Student: A tryptophan sits in a loop near the tail of our target, bacterial adenosylcobinamide kinase, within reach of a helical minibinder.

The target: MHLIIGGSASGKSAFGEQAALDTGAETRYYLAAMHPWGKEGKERVIRHRKQRSGKGFYTIEAYHHLEKVLLGAGEKEGRVVLLECMSNLVANEQFEAGGSDKEILQRVKRGIRHLQTCAEYVIVITNEVFSDGNVYEEQTRRYLALLGQVNQDLACMADQVTEVVYGIGVPVKNIDSSLWNFV

The starting binder: MSEKEEELKMIKIQLKLAKLKMKALKKAMKKLKKKGEWSEEQRKAMEASLKRYKKQVEILQEEFEEVLKR

Structure prediction before any mutation:
Amino acid sequence: MHLIIGGSASGKSAFGEQAALDTGAETRYYLAAMHPWGKEGKERVIRHRKQRSGKGFYTIEAYHHLEKVLLGAGEKEGRVVLLECMSNLVANEQFEAGGSDKEILQRVKRGIRHLQTCAEYVIVITNEVFSDGNVYEEQTRRYLALLGQVNQDLACMADQVTEVVYGIGVPVKNIDSSLWNFV
Amino acid sequence: MSEKEEELKMIKIQLKLAKLKMKALKKAMKKLKKKGEWSEEQRKAMEASLKRYKKQVEILQEEFEEVLKR
């Protein structure tokens, strides 16, 4: 699994799409975690679907419970899955599907393991969580903590971790994988 | 493991990850500077990211000490 971390406008979406193309996989799936809210949200989703279809991606809407995602008949070899974005998925898991923080964390991790059985290559895009010292209301604080835990666990599970900064991919895990054995 | 011990463990993992990201970022910046293969905007963005990780390490270190005192 390849974890791609970046902030807003970092270029992480384009990086992830190119990483999927670079696998050489014959079949490319895009798992869209963001809900198309309202007319503008639907137009954005339609525009992005057209752009990805032109690159040979099949879009699947996957808002929560990744362990229930079906990629259709066939073998995992020659398949790539690009999940965008873990920040949306965690929000959907917390606010729509529900459960304790521990249950949600394990459900997300089971979902990633499930995708690894369905596709030869799994690429996950996520947002970095920074502590800024602000006091947030309880549900927002819970979300940020949960997303931080998810990102941390996925980084430990991943074979590759890349941070994207203004279009530059910075390899965090691949050069010194021994540093990840601490976790 | 107690709730305190779990919290300390999580902070240590966060510290390790932040330090690894800083190390990777510094290495990438040194390589890009030597080759001249970055824009001014990219340089500024990478320096800003490094500054944010440095601040994150400071915050996490303070949080670790605070939890340890409990």

Tutor: That is W180. All structures and binding effects here come from computation, not experiment. Mutations are always in the 70-residue binder, and the residues they contact are the target's unless I say otherwise.

Student: R52, in the binder's second helix, rests against F130. What's the verdict on R52N?

Tutor: No real change in predicted binding. Asparagine still reaches F130, so that contact seems not to need a long, charged side chain. The starting design remains the running best.

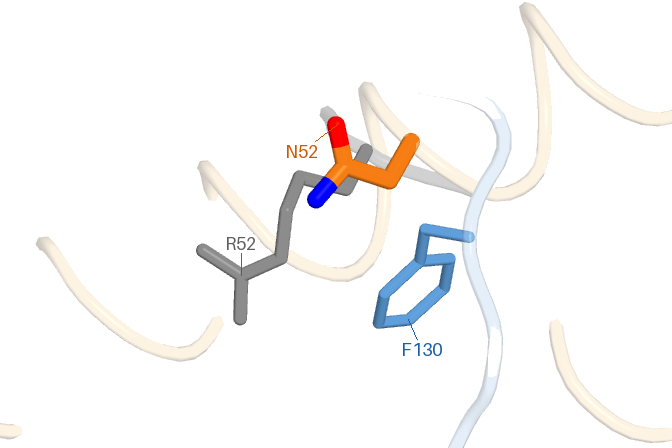
R52N beside F130, with the old side chain gray, the new one orange and target residues blue. Here and below, any dashes link polar atoms that lie close in one sampled model; the text counts only contacts that most of the models share.

Student: I59, further along, grazes S131. What happens to affinity with I59H?

Tutor: Predicted affinity holds steady. Histidine makes no lasting contact, suggesting that the original touch contributes little.

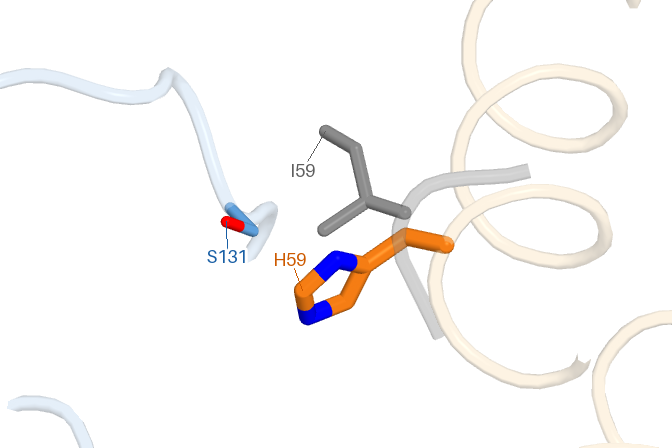
I59H near the target's S131.

Student: In the first helix, I13 meets V183 and A28 meets V170. How does binding shift, if at all, with I13L+A28D?

Tutor: Sharply downward in the prediction, with no reliable binding arrangement. A carboxylate against greasy V170 could be costly, but the leucine may share the blame.

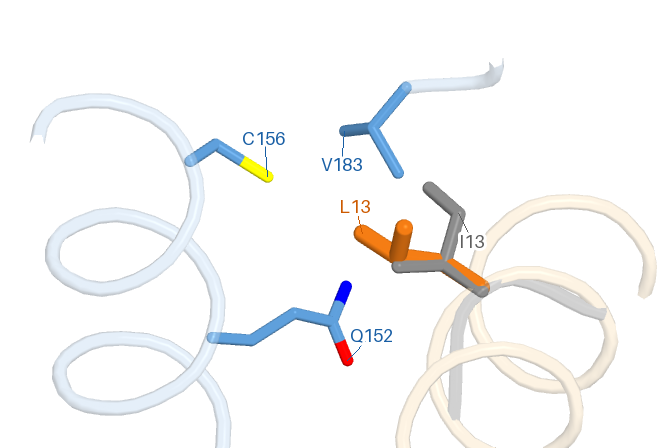
I13L near Q152, C156 and V183, overlaid on the earlier design's pose.

Student: L20 lies against L179 and W180, and I59 brushes S131. Gain, loss or no change from L20F+I59V?

Tutor: A large predicted loss, and the binder's placement becomes uncertain. Phenylalanine might crowd the loop, though valine also suits helices poorly.

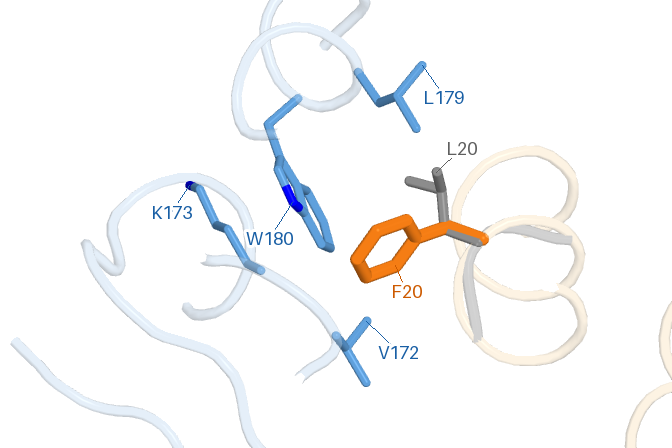
L20F near V172, K173, L179 and W180, overlaid on the earlier design's pose.

Student: L20I+L32K changes that same leucine and another that leans on I168. The verdict?

Tutor: Much weaker predicted binding, without a trustworthy pose. Lysine puts charge by a hydrophobic strand residue, and isoleucine branches close to the backbone. Either could matter.

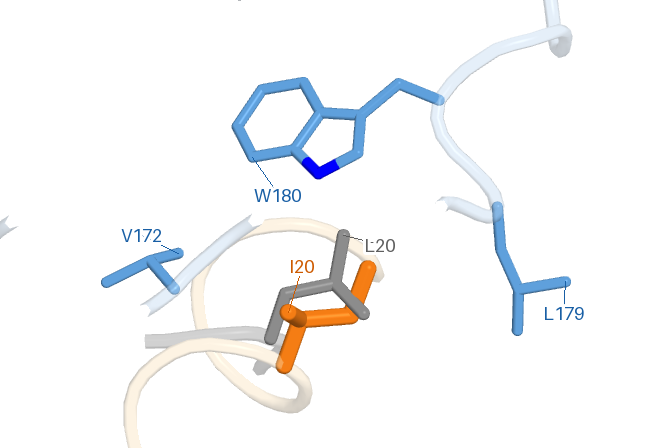
L20I beside V172, L179 and W180.

Student: L17 sits against W180, while K27 has no regular partner. What does L17K+K27Y do to affinity?

Tutor: Computed affinity falls steeply, and no clear docking emerges. Losing leucine's nonpolar contact with the tryptophan is a plausible cause, though K27Y isn't ruled out.

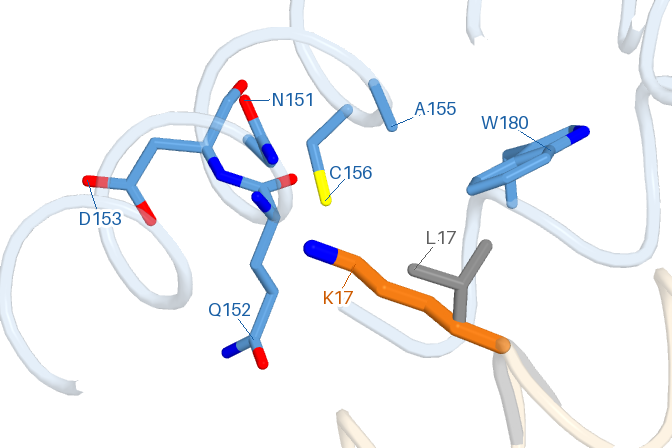
L17K near Q152, A155, C156 and W180, overlaid on the earlier design's pose.

Student: Does binding shift with L20D alone, replacing the leucine that meets L179 and W180?

Tutor: It isn't predicted to shift appreciably. Aspartate gives up both contacts and only skims V172. So that packing looks dispensable, and simply losing it would not explain the earlier paired results. We keep the starting design.

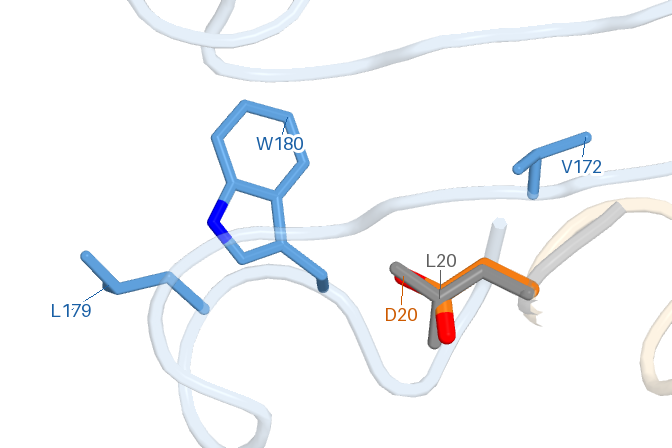
L20D beside V172, L179 and W180.

Student: A24 nestles against V172, and I59 is at the fringe by S131. Gain, loss or no change from A24I+I59L?

Tutor: A heavy predicted loss, with no convincing complex. Since position 59 tolerates histidine, I suspect isoleucine is too bulky for alanine's spot, but the pair doesn't prove it.

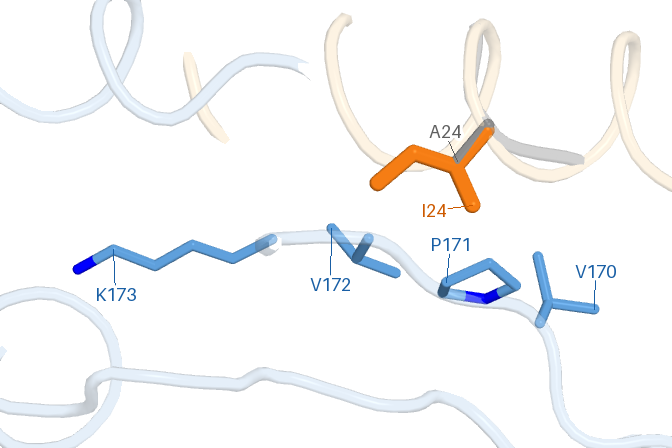
A24I near V170, P171 and V172, overlaid on the earlier design's pose.

Student: M10, early in the first helix, lightly touches Q149 and Q152. What's the verdict on M10N?

Tutor: Much stronger predicted binding. Asparagine hydrogen-bonds to Q152. Amides can both donate and accept hydrogen bonds, which probably suits this glutamine-bearing target helix better than methionine does. This mutant becomes the running best.

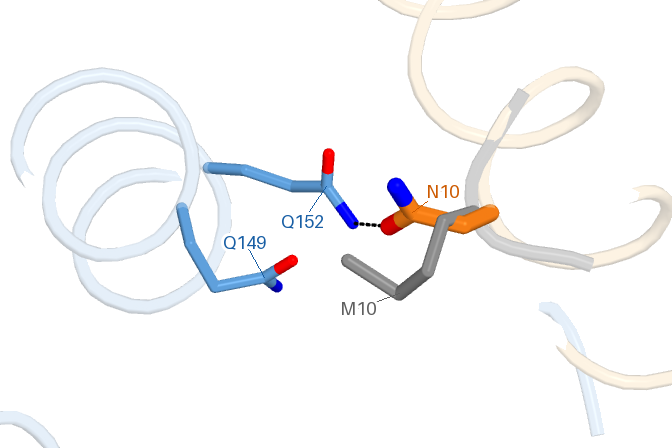
M10N beside Q149 and Q152.

Student: Q42 hydrogen-bonds to the backbone of Y166 and lies against Y166 and I168. What happens to affinity when we add Q42L?

Tutor: Modelled affinity drops a long way. Leucine keeps the packing, and the binder's M46 now reaches I168, but the hydrogen bond is gone. That bond likely anchors this end of the helix.

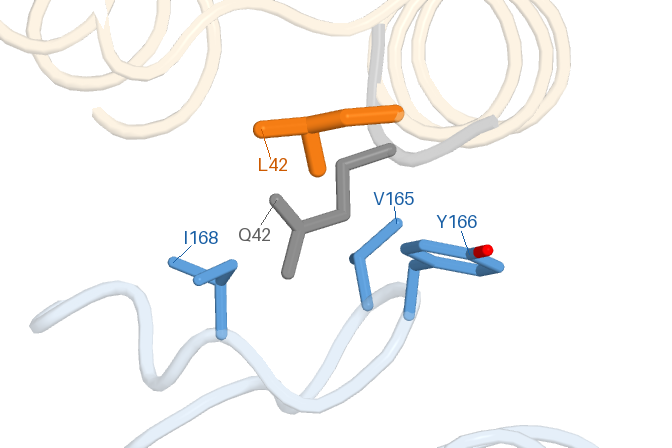
Q42L beside V165, Y166 and I168.

Student: K21 forms a salt bridge with E128 and touches V172, while M46 meets V165. Which way, if any, does K21E+M46D move binding?

Tutor: Far downward, as computed, leaving no dependable pose. Glutamate would face acidic E128 and E163, and aspartate would face a nonpolar valine. Both look unfavorable, and I can't separate them.

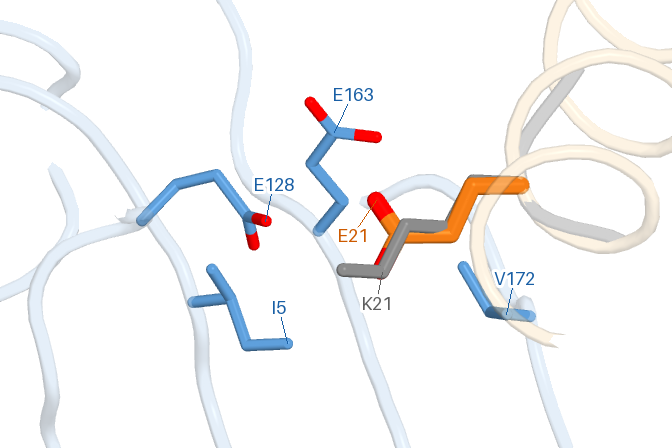
K21E near I5, E128, E163 and V172, overlaid on the earlier design's pose.

Student: In the running best, L20 contacts W180 and S49 hydrogen-bonds to E163. Gain, loss or no change from L20V+S49V?

Tutor: Essentially no predicted change. V20 still meets W180, and V49 trades the hydrogen bond for packing on V165. The binder's K16 gains a hydrogen bond to the N181 backbone, while its contacts from K21 to V172, L25 to V170 and Y53 to E128 lapse. These may cancel out, and neither mutation is kept.

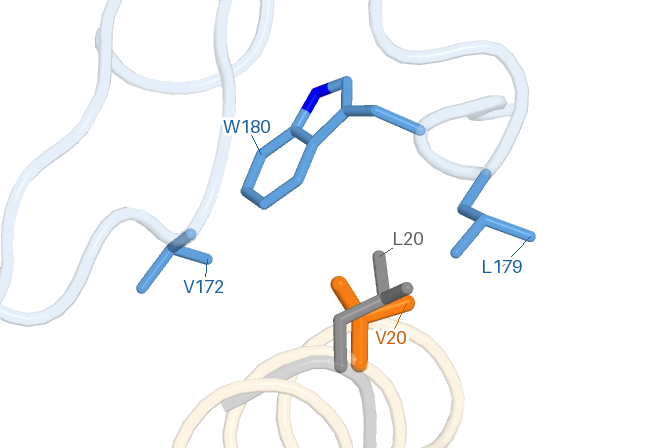
L20V beside V172, L179 and W180.

Student: L25 touches V170, and Q42 has its backbone bond to Y166. What's the verdict on L25A+Q42F?

Tutor: Far weaker binding is expected, and the binder finds no settled position. Like leucine, phenylalanine can't make glutamine's hydrogen bond, and shrinking L25 may add to the cost.

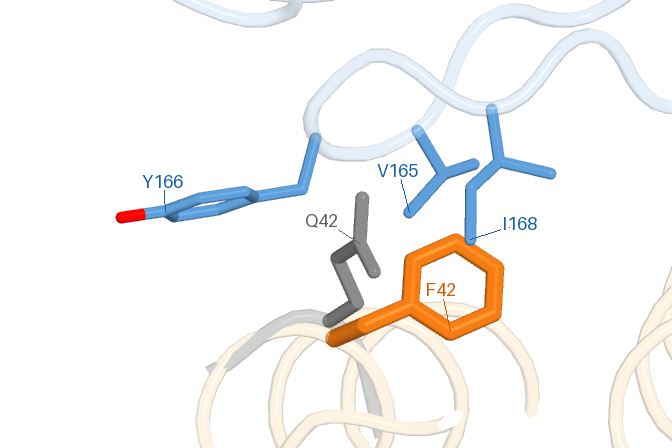
Q42F near V165, Y166 and I168, overlaid on the earlier design's pose.

Student: Q14 just brushes Q152, and M46 rests on V165. How does affinity respond to Q14A+M46F?

Tutor: Predicted affinity rises greatly. F46 spans V165, I168 and V170, A14 still only brushes Q152, and the binder's N10 adds a backbone hydrogen bond with Q152. A ring covering that hydrophobic patch is an appealing explanation, though alanine may help by favoring a helix or making room. Both join M10N in the running best.

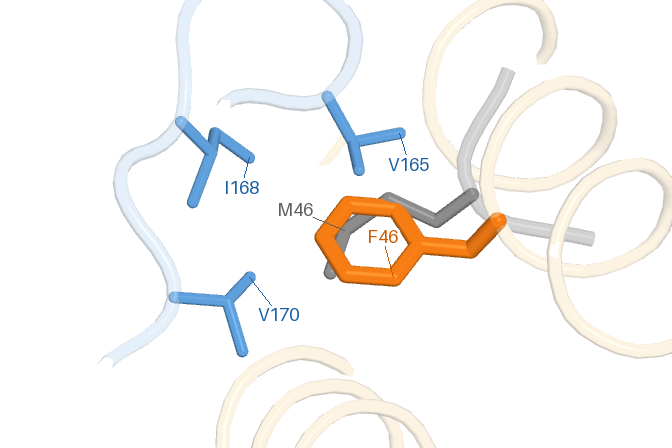
M46F beside V165, I168 and V170.

Student: K21 pairs with E128 and meets V172, while M22 has no persistent target contact. Does binding shift with K21H+M22I?

Tutor: It shifts upward in the prediction, a clear gain though less than the last. H21 hydrogen-bonds to E163 and packs against it and V172, while I22 stays off the target. The binder's R52 takes over the E128 salt bridge and its L25 meets E163, but its Y53 loses the E128 contact and the bond to E163. The rearranged polar network may fit better, although I22 could act indirectly. Both mutations carry forward.

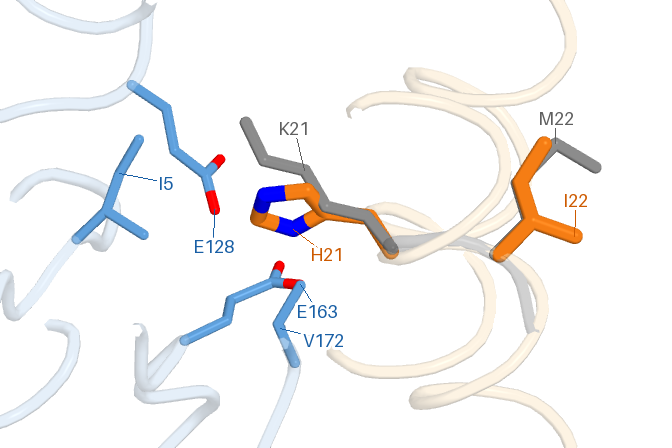
K21H+M22I, with I5, E128, E163 and V172 of the target.

Student: A14 skims Q152, and L32 lies on I168. Gain, loss or no change from A14Y+L32Y?

Tutor: A large computed loss. Y14 hydrogen-bonds to Q149 and D153 and packs on Q152, and Y32 still meets I168. But the binder's N10 loses its hydrogen bonds with Q149 and Q152. The tyrosine at 14 may displace a better partner, though Y32 could also contribute.

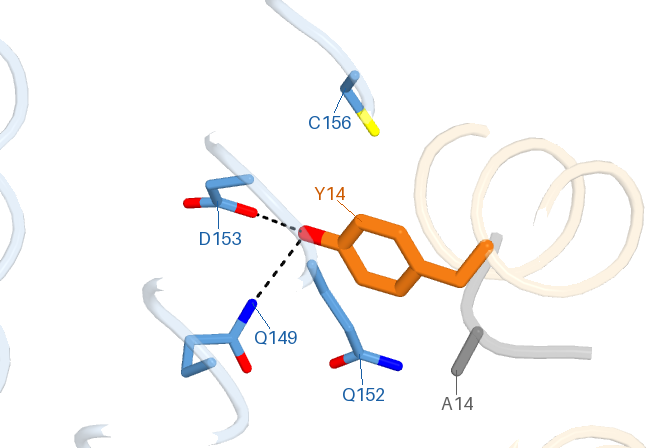
A14Y beside Q149, Q152, D153 and C156.

Student: Which design comes out best overall?

Tutor: The one carrying M10N+Q14A+K21H+M22I+M46F. It is predicted to bind far better than the start, with a confidently modelled interface.

Its sequence: MSEKEEELKNIKIALKLAKLHIKALKKAMKKLKKKGEWSEEQRKAFEASLKRYKKQVEILQEEFEEVLKR

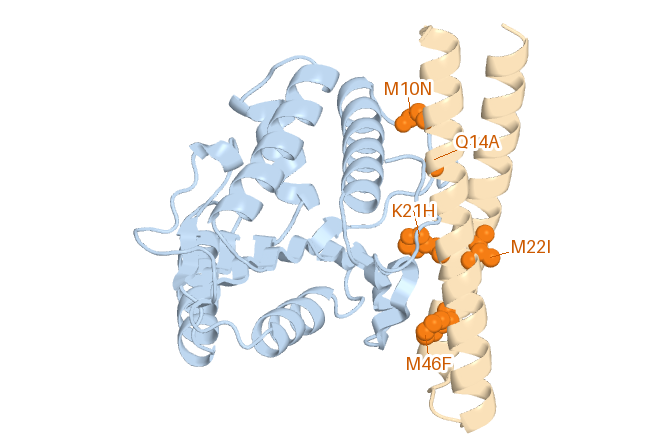
The final complex, target pale blue and binder pale orange, with side chains that differ from the start as orange spheres.

Student: So what does this target want from a binder?

Tutor: The predictions favor hydrogen-bonding amides at both ends of the interface: N10 for the target's Q149 and Q152, and Q42 for the Y166 backbone. Single mutations support both.

The other preferences rest on paired mutations. The target's V165, I168 and V170 seem to want nonpolar cover from the binder's F46, L32 and A28. L17 suits W180, and a small residue at 24 suits V172. The acidic pair is served by H21 bonding to E163 and R52 bridging to E128. Positions 20, 52 and 59 each tolerate at least one quite different residue in the starting design.

The predictions argue against losing the hydrogen bond at 42 and, less certainly, against charge on the hydrophobic patches, an acid at 21, and bulk at 14 or 24.